# Shaping a minibinder for a DUF370 protein

The target is a DUF370 domain-containing protein from a Clostridiaceae bacterium: MFIHIGDNIIIPVDEIVGIFDLEGTTITGITRDFLKVAEEEGFVIATSSRMPKSFVITVRNNQNLIYLSSLSVNTLKKRVKKWLDMLNNKTVRLVRGS

The starting minibinder has 65 residues: QSLELYELLGFPYKDKDGNKVPFKDILKKHKELRKRVENAKGDKEEAEKEFLDFRKKVFEAFLSQ

The predicted pose of the binder on its target:
């Protein structure tokens, strides 16, 4: 099962650890310092030339990767909620029907 | 890769006792549970359920923000 994070990039849900906001006046200098260090160390993958609105932290093969996304945190929240709703329906069935 | 860098990030996840969990520990737990699923032999279904339940809780915390 995958989540689209924009620009035709899909990420397996089991690799996604956290989703973080980059929009508006709520961005802290701490977040920007984090991304600067992560970029210098080579952990950052830009998915688009457009200004990023969010970033997604993933783990693949025990390595951390950070995807910059042009989708807002609110858009990504909606996609995660859809995945959780589908999963909760399946999980409830499995628990009851087993 | 250094987990200390991830101490800079806040995240709205709390453990069963209501204590804030630093994001570095969420990363560490994710890796541990993934590894248990990959290495599971006779207990793979249980390992998969624990990994799934953890990921659900993390995403539920994100959604409640």
């Amino acid at each position: 099962m995958f989540i689209h994070i924009g620009d035709n990039i899909i990420i397996p849900v089991d690799e996604i650890v956290g989703i973080f906001d980059l929009e508006g006046t709520t961005i802290t200098g701490i977040t920007r310092d984090f991304l600067k260090v992560a970029e210098e160390e080579g952990f950052v993958i830009a998915t688009s030339s457009r200004m990023p609105k969010s970033f997604v932290i993933t783990v693949r093969n025990n390595q951390n990767l950070i995807y910059l996304s042009s989708l807002s945190v609110n858009t990504l929240k909606k996609r995660v909620k859809k995945w959780l709703d589908m999963l909760n329906n399946k999980t409830v069935r499995l628990v009851r029907g087993s | 890769q250094s987990l200390e860098l991830y101490e800079l990030l806040g995240f709205p996840y709390k453990d069963k006792d209501g204590n804030k969990v630093p994001f570095k520990d969420i990363l560490k737990k994710h890796k541990e549970l993934r590894k248990r699923v990959e290495n599971a032999k006779g207990d793979k279904e249980e390992a998969e359920k624990e990994f799934l339940d953890f990921r659900k809780k993390v995403f539920e915390a994100f959604l409640s923000q």

The binder's first helix and neighboring loops cover a hydrophobic patch around the target's F20, F34 and V37. Its second helix crosses target strands bearing V17, V59 and N64, and reaches the acidic D14. Its third lies against the target's V13, I16 and a helix carrying V80, W83 and L84.

None of these binders has been made or assayed, so all structures and binding outcomes are predictions. Each candidate adds mutations to the current lead, initially the starting design, and is compared with it. Mutations carry forward only when a candidate takes the lead.

## The aromatic patch and the flanking helices

The first candidate combines L5E with H30F and is expected to be a much weaker binder. In the lead, L5 touches the target's F34, V37 and A38, while H30 hydrogen-bonds to the backbone of target D14. Phenylalanine cannot make that bond, but the candidate cannot be placed reliably on the target, so the cause is uncertain.

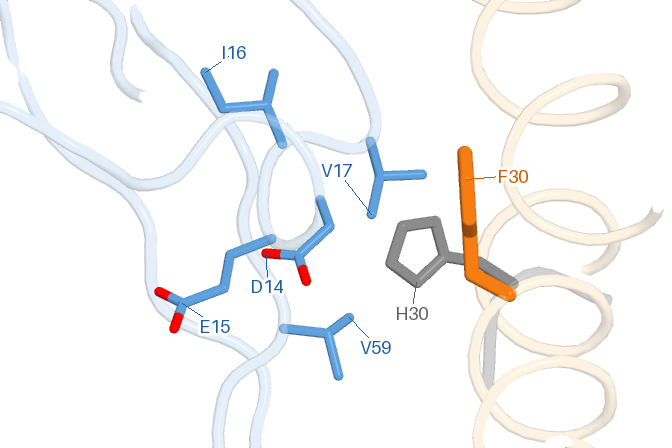
H30F overlaid on the earlier pose near target D14, V17 and V59, with the old side chain gray, the new one orange and target residues blue. Each close-up shows one of several predicted models, with close polar atoms joined by dashes; the text goes by what most predictions agree on, which may be fewer bonds.

L5H with L52T is predicted to be neutral, and the lead stays. Histidine still reaches the target's F34 and V37, though not A38, and threonine keeps target L87 while releasing W83. Neither leucine appears indispensable.

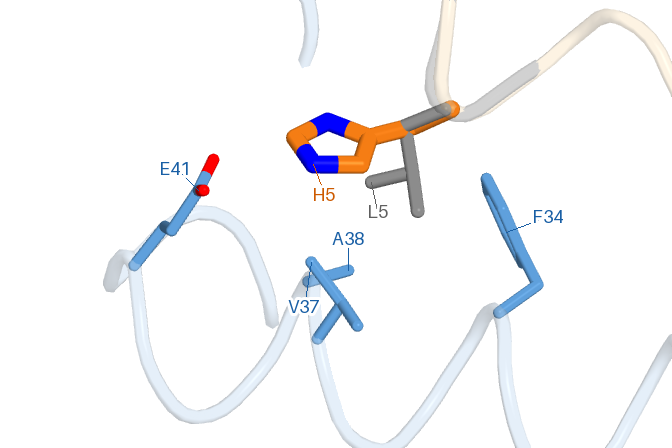
L5H beside target F34, V37, A38 and E41.

The pairing of L9I and I26R is predicted to be highly damaging. Binder L9 nestles among the target's F20, F34 and F55, whereas isoleucine, which branches closer to the backbone, reaches only F20. Shape may matter here as well as hydrophobicity, although arginine also brings a charge to a position that only grazed target V17.

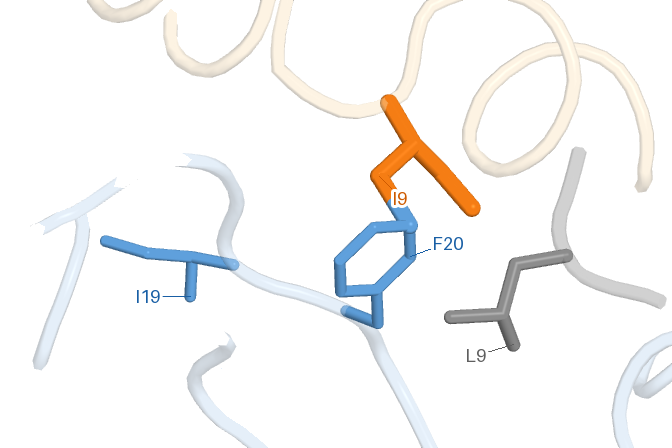
L9I near target I19 and F20, with the old binder overlaid on the new pose.

With I26V and K56L, the design is expected to be a weaker binder. Position 26 remains marginal to the interface. Binder K56 lies along the target's L84 and L87 and hydrogen-bonds to N88, while leucine meets only W83. Losing lysine's long stem and polar tip is the likelier explanation.

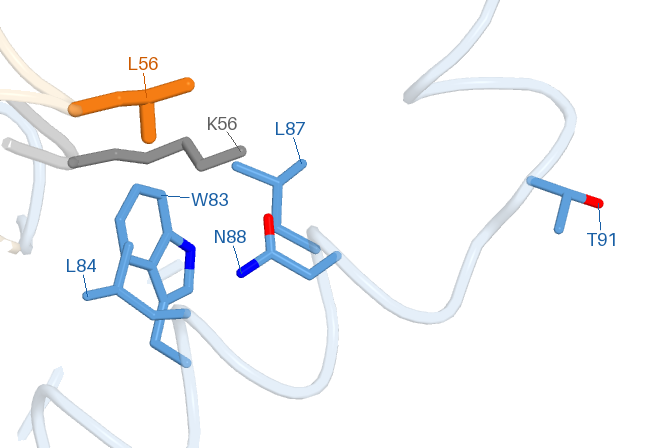
K56L among target W83, L84, L87 and N88.

## Around the target's V13 and I16

Together, R34K and R55Q are predicted to be beneficial, and this candidate becomes the current lead. Lysine preserves the salt bridge to target D14. Where R55 rested against that same aspartate, glutamine hydrogen-bonds to the target backbone at V13 and I16 and touches V13 and W83. Its compact amide plausibly suits this stretch of backbone, though neither mutation is tried alone.

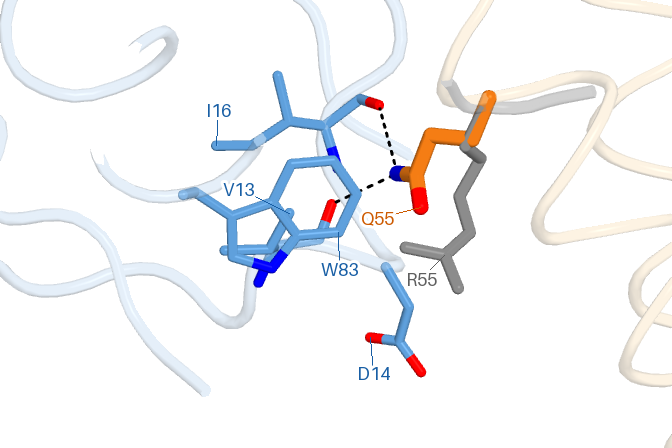
R55Q with target V13, D14, I16 and W83.

Next come L5P and Q55M, a combination predicted to be strongly deleterious. Methionine has no amide, and the bonds to target V13 and I16 give way to simple contact with D14. Proline retains only target F34 and may also distort the binder's first helix.

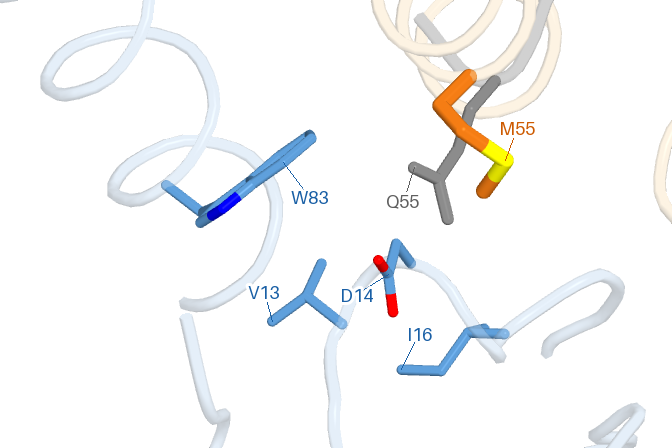
Q55M near target V13, D14, I16 and W83.

Pairing Q1V with Q55M is expected to give a much weaker binder. Valine keeps the target's F43 and adds A38, but methionine again forfeits the backbone bonds. The repeat casts suspicion on Q55M without isolating it, and both candidates also lose the hydrogen bond from binder Y6 to target N64.

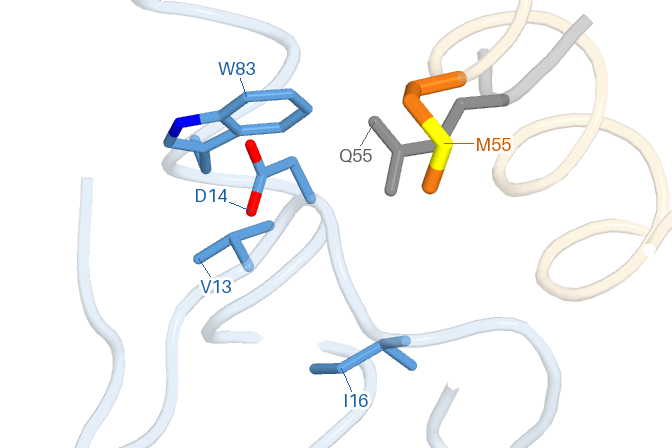
Q55M in this candidate, beside target V13, D14, I16 and W83.

L9M plus Q55Y is predicted to be severely damaging. The mutations replace a leucine touching the target's F20 and F34 and the glutamine bonded to its backbone. Tyrosine may be too bulky for glutamine's place, but no trustworthy bound arrangement emerges to check that idea.

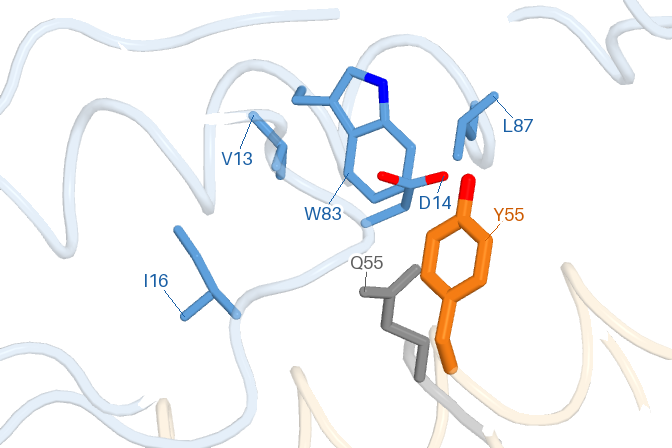
Q55Y with target V13, I16, W83 and L87.

## The target's strands and the helix bearing W83

A candidate carrying Y6V and K31V is expected to be a weaker binder. Binder Y6 spans the target's F34, I57 and N64, while K31 reaches V59 and N62, and both hydrogen-bond to target N64. The valines keep only F34 and V59, respectively, suggesting that short nonpolar side chains leave this surface poorly served.

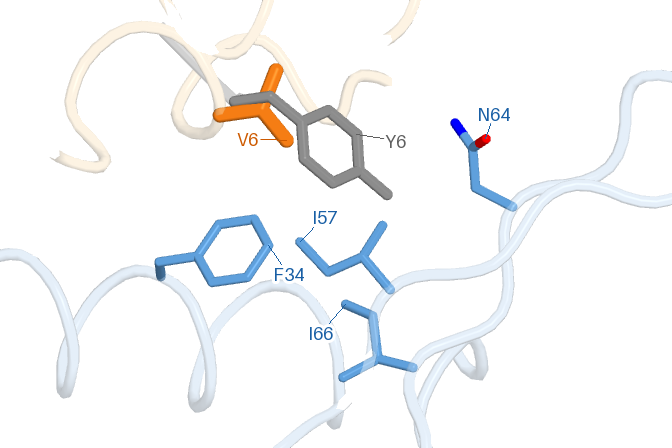
Y6V facing target F34, I57, N64 and I66.

Combining Q1M with F59Y is predicted to be highly deleterious. Methionine adds contact with target A38. Tyrosine's hydroxyl bonds to the target backbone at V13 and I16, but its ring leaves L84, and binder Q55 loses its own bond to I16. The two side chains may be competing, a reminder that new hydrogen bonds need not bring a net gain.

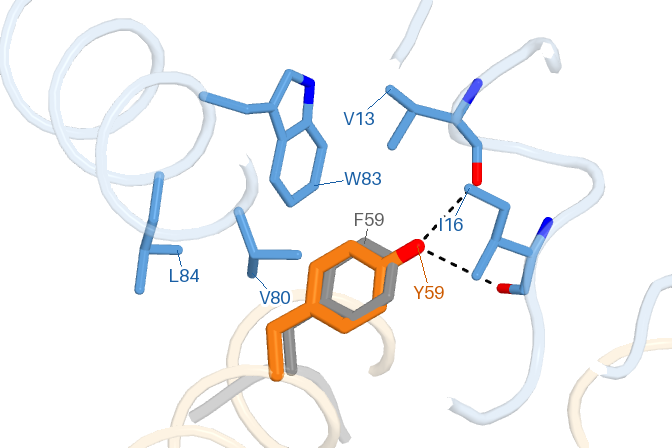
F59Y among target V13, I16, V80, W83 and L84.

F11Y and L63Q yield what is expected to be a far weaker binder. Tyrosine fails to hold phenylalanine's contact with target F20. Binder L63 lies against the target's K77, V80, K81 and L84, of which glutamine keeps only K77. Both mutations add polarity where nonpolar contact seems preferred.

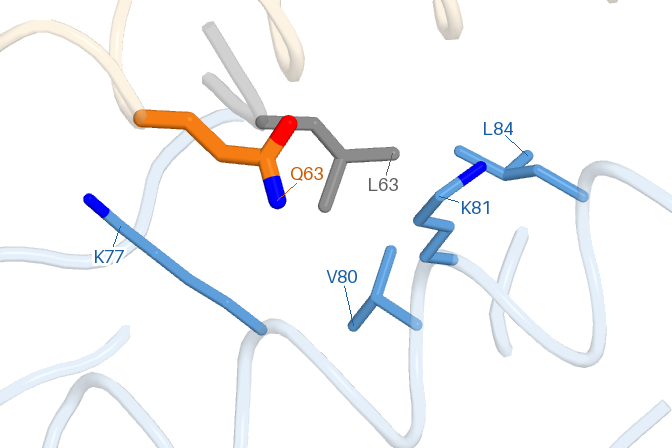
L63Q alongside target K77, V80, K81 and L84.

The next pair, L9A and F23M, is predicted to be very damaging. Alanine falls short of the target's F20 and F34 and merely brushes I30. Methionine keeps target V17 and F20 but misses G18 and I57, which the flat ring covered. Reduced hydrophobic coverage at both positions probably contributes.

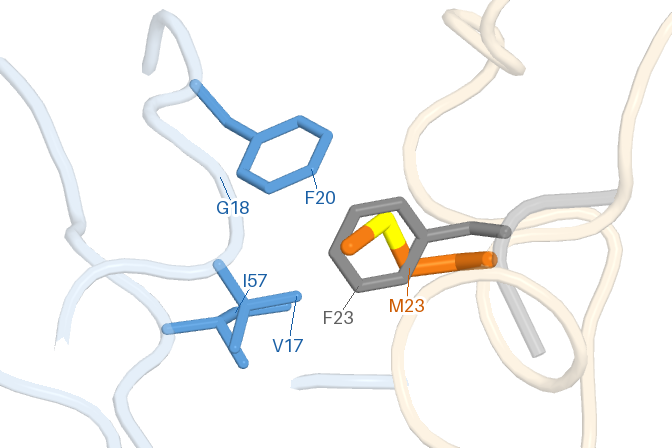
F23M over target V17, G18, F20 and I57.

Introducing F23Y with K31E is predicted to be strongly deleterious. Tyrosine gains a backbone hydrogen bond at target V17 but leaves G18 and F20. Glutamate trades lysine's bond to target N64 for backbone bonds at N61 and N62, and binder Q55 loses its bond to target V13. The new polar contacts apparently do not repay these losses.

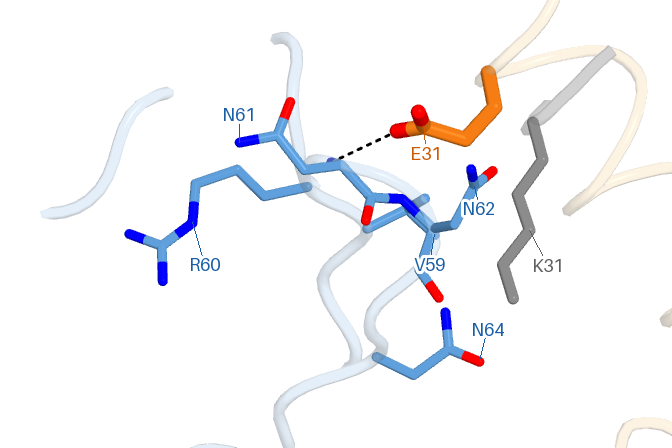
K31E near target V59, N61, N62 and N64.

## The rim near the target's I30

With L8N and K49R, the candidate is expected to be a stronger binder and becomes the current lead. Asparagine settles against target I30, which leucine only skimmed, while binder position 49 makes no lasting target contact before or after. The contacts explain little here. Asparagine might suit the binder's loop, or arginine its helix, but their effects cannot be separated.

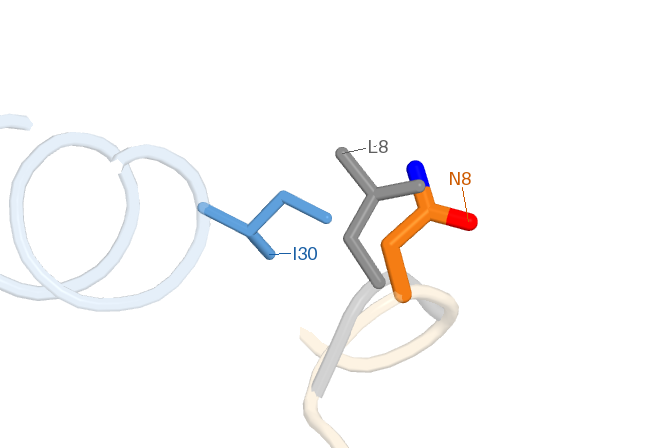
L8N beside target I30.

## Around the target's N64

F23N together with K31L is predicted to be severely deleterious. Asparagine gives up the ring's hold on the target's V17, G18, F20 and I57. Leucine keeps target V59 but cannot hydrogen-bond to N64, and binder Q1 also lets go of that residue. Nonpolar and polar losses likely add up.

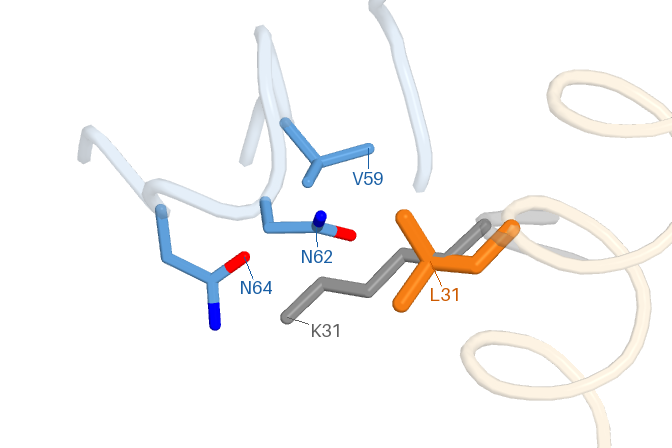
K31L with target V59, N62 and N64.

A much weaker binder is expected from Y6G and K34A. Glycine leaves just a glancing contact with target F34, abandoning I57 and N64, and may loosen the binder's first helix. Alanine removes the salt bridge to target D14, so either mutation could be responsible.

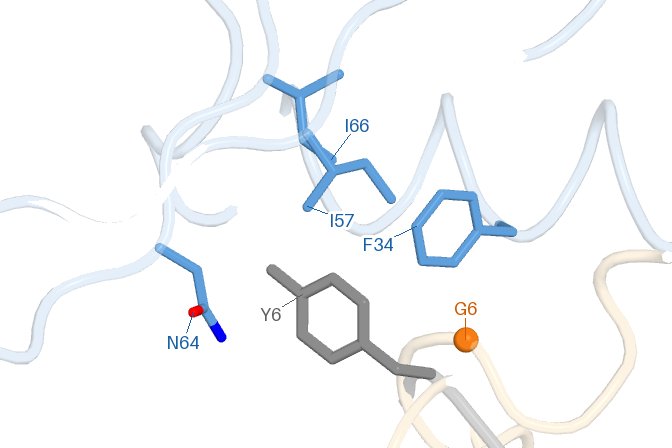
Y6G near target F34, I57, N64 and I66.

Q1R paired with F11A is predicted to be highly damaging. In the current lead, Q1 touches target F43 and hydrogen-bonds to both the backbone and side chain of N64, while binder F11 meets target F20. Neither replacement keeps a consistent contact, which probably leaves both binder loops less well anchored.

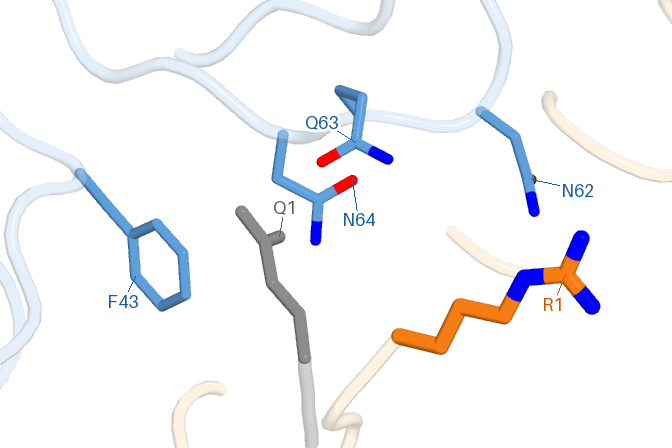
Q1R beside target F43, N62, Q63 and N64.

## The whole interface

The best design overall carries L8N, R34K, K49R and R55Q, and is expected to be a much stronger binder than the start, with a confidently modelled interface.

Its sequence is: QSLELYENLGFPYKDKDGNKVPFKDILKKHKELKKRVENAKGDKEEAEREFLDFQKKVFEAFLSQ

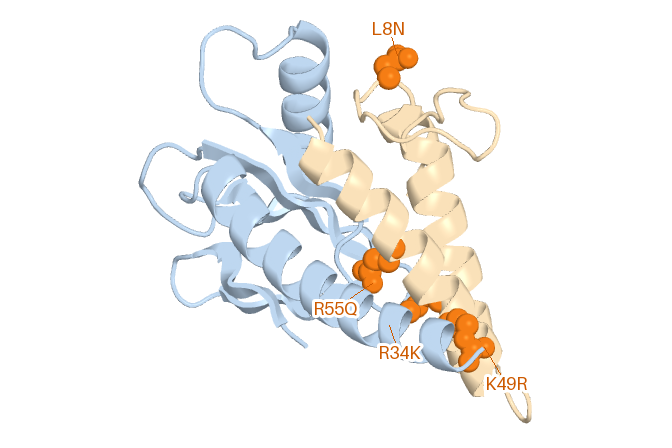
The final complex, with the target pale blue, the binder pale orange and the side chains changed by L8N, R34K, K49R and R55Q as orange spheres.

The predictions favor a binder with well-fitted hydrophobic side chains: L9, F11 and F23 around the target's F20, and F59 and L63 against its V80 and L84. Candidates that shrink, reshape or add polarity to these residues fare poorly, though mutations always come in pairs, so each position's role is an inference.

Around that core, the favored polar groups have specific partners. Glutamine at binder position 55 meets the target backbone at V13 and I16, a positive charge at position 34 pairs with target D14, and binder K56 reaches target N88. The binder's Q1, Y6 and K31 converge on target N64. There appears to be more freedom at binder positions 8 and 49, and some at 5 and 52, where histidine and threonine together are predicted to be tolerated.

The predictions argue against replacing those hydrogen-bonding side chains with nonpolar ones, and against turning the binder's F11, F23 or F59 into tyrosine, even where the hydroxyl finds a new partner.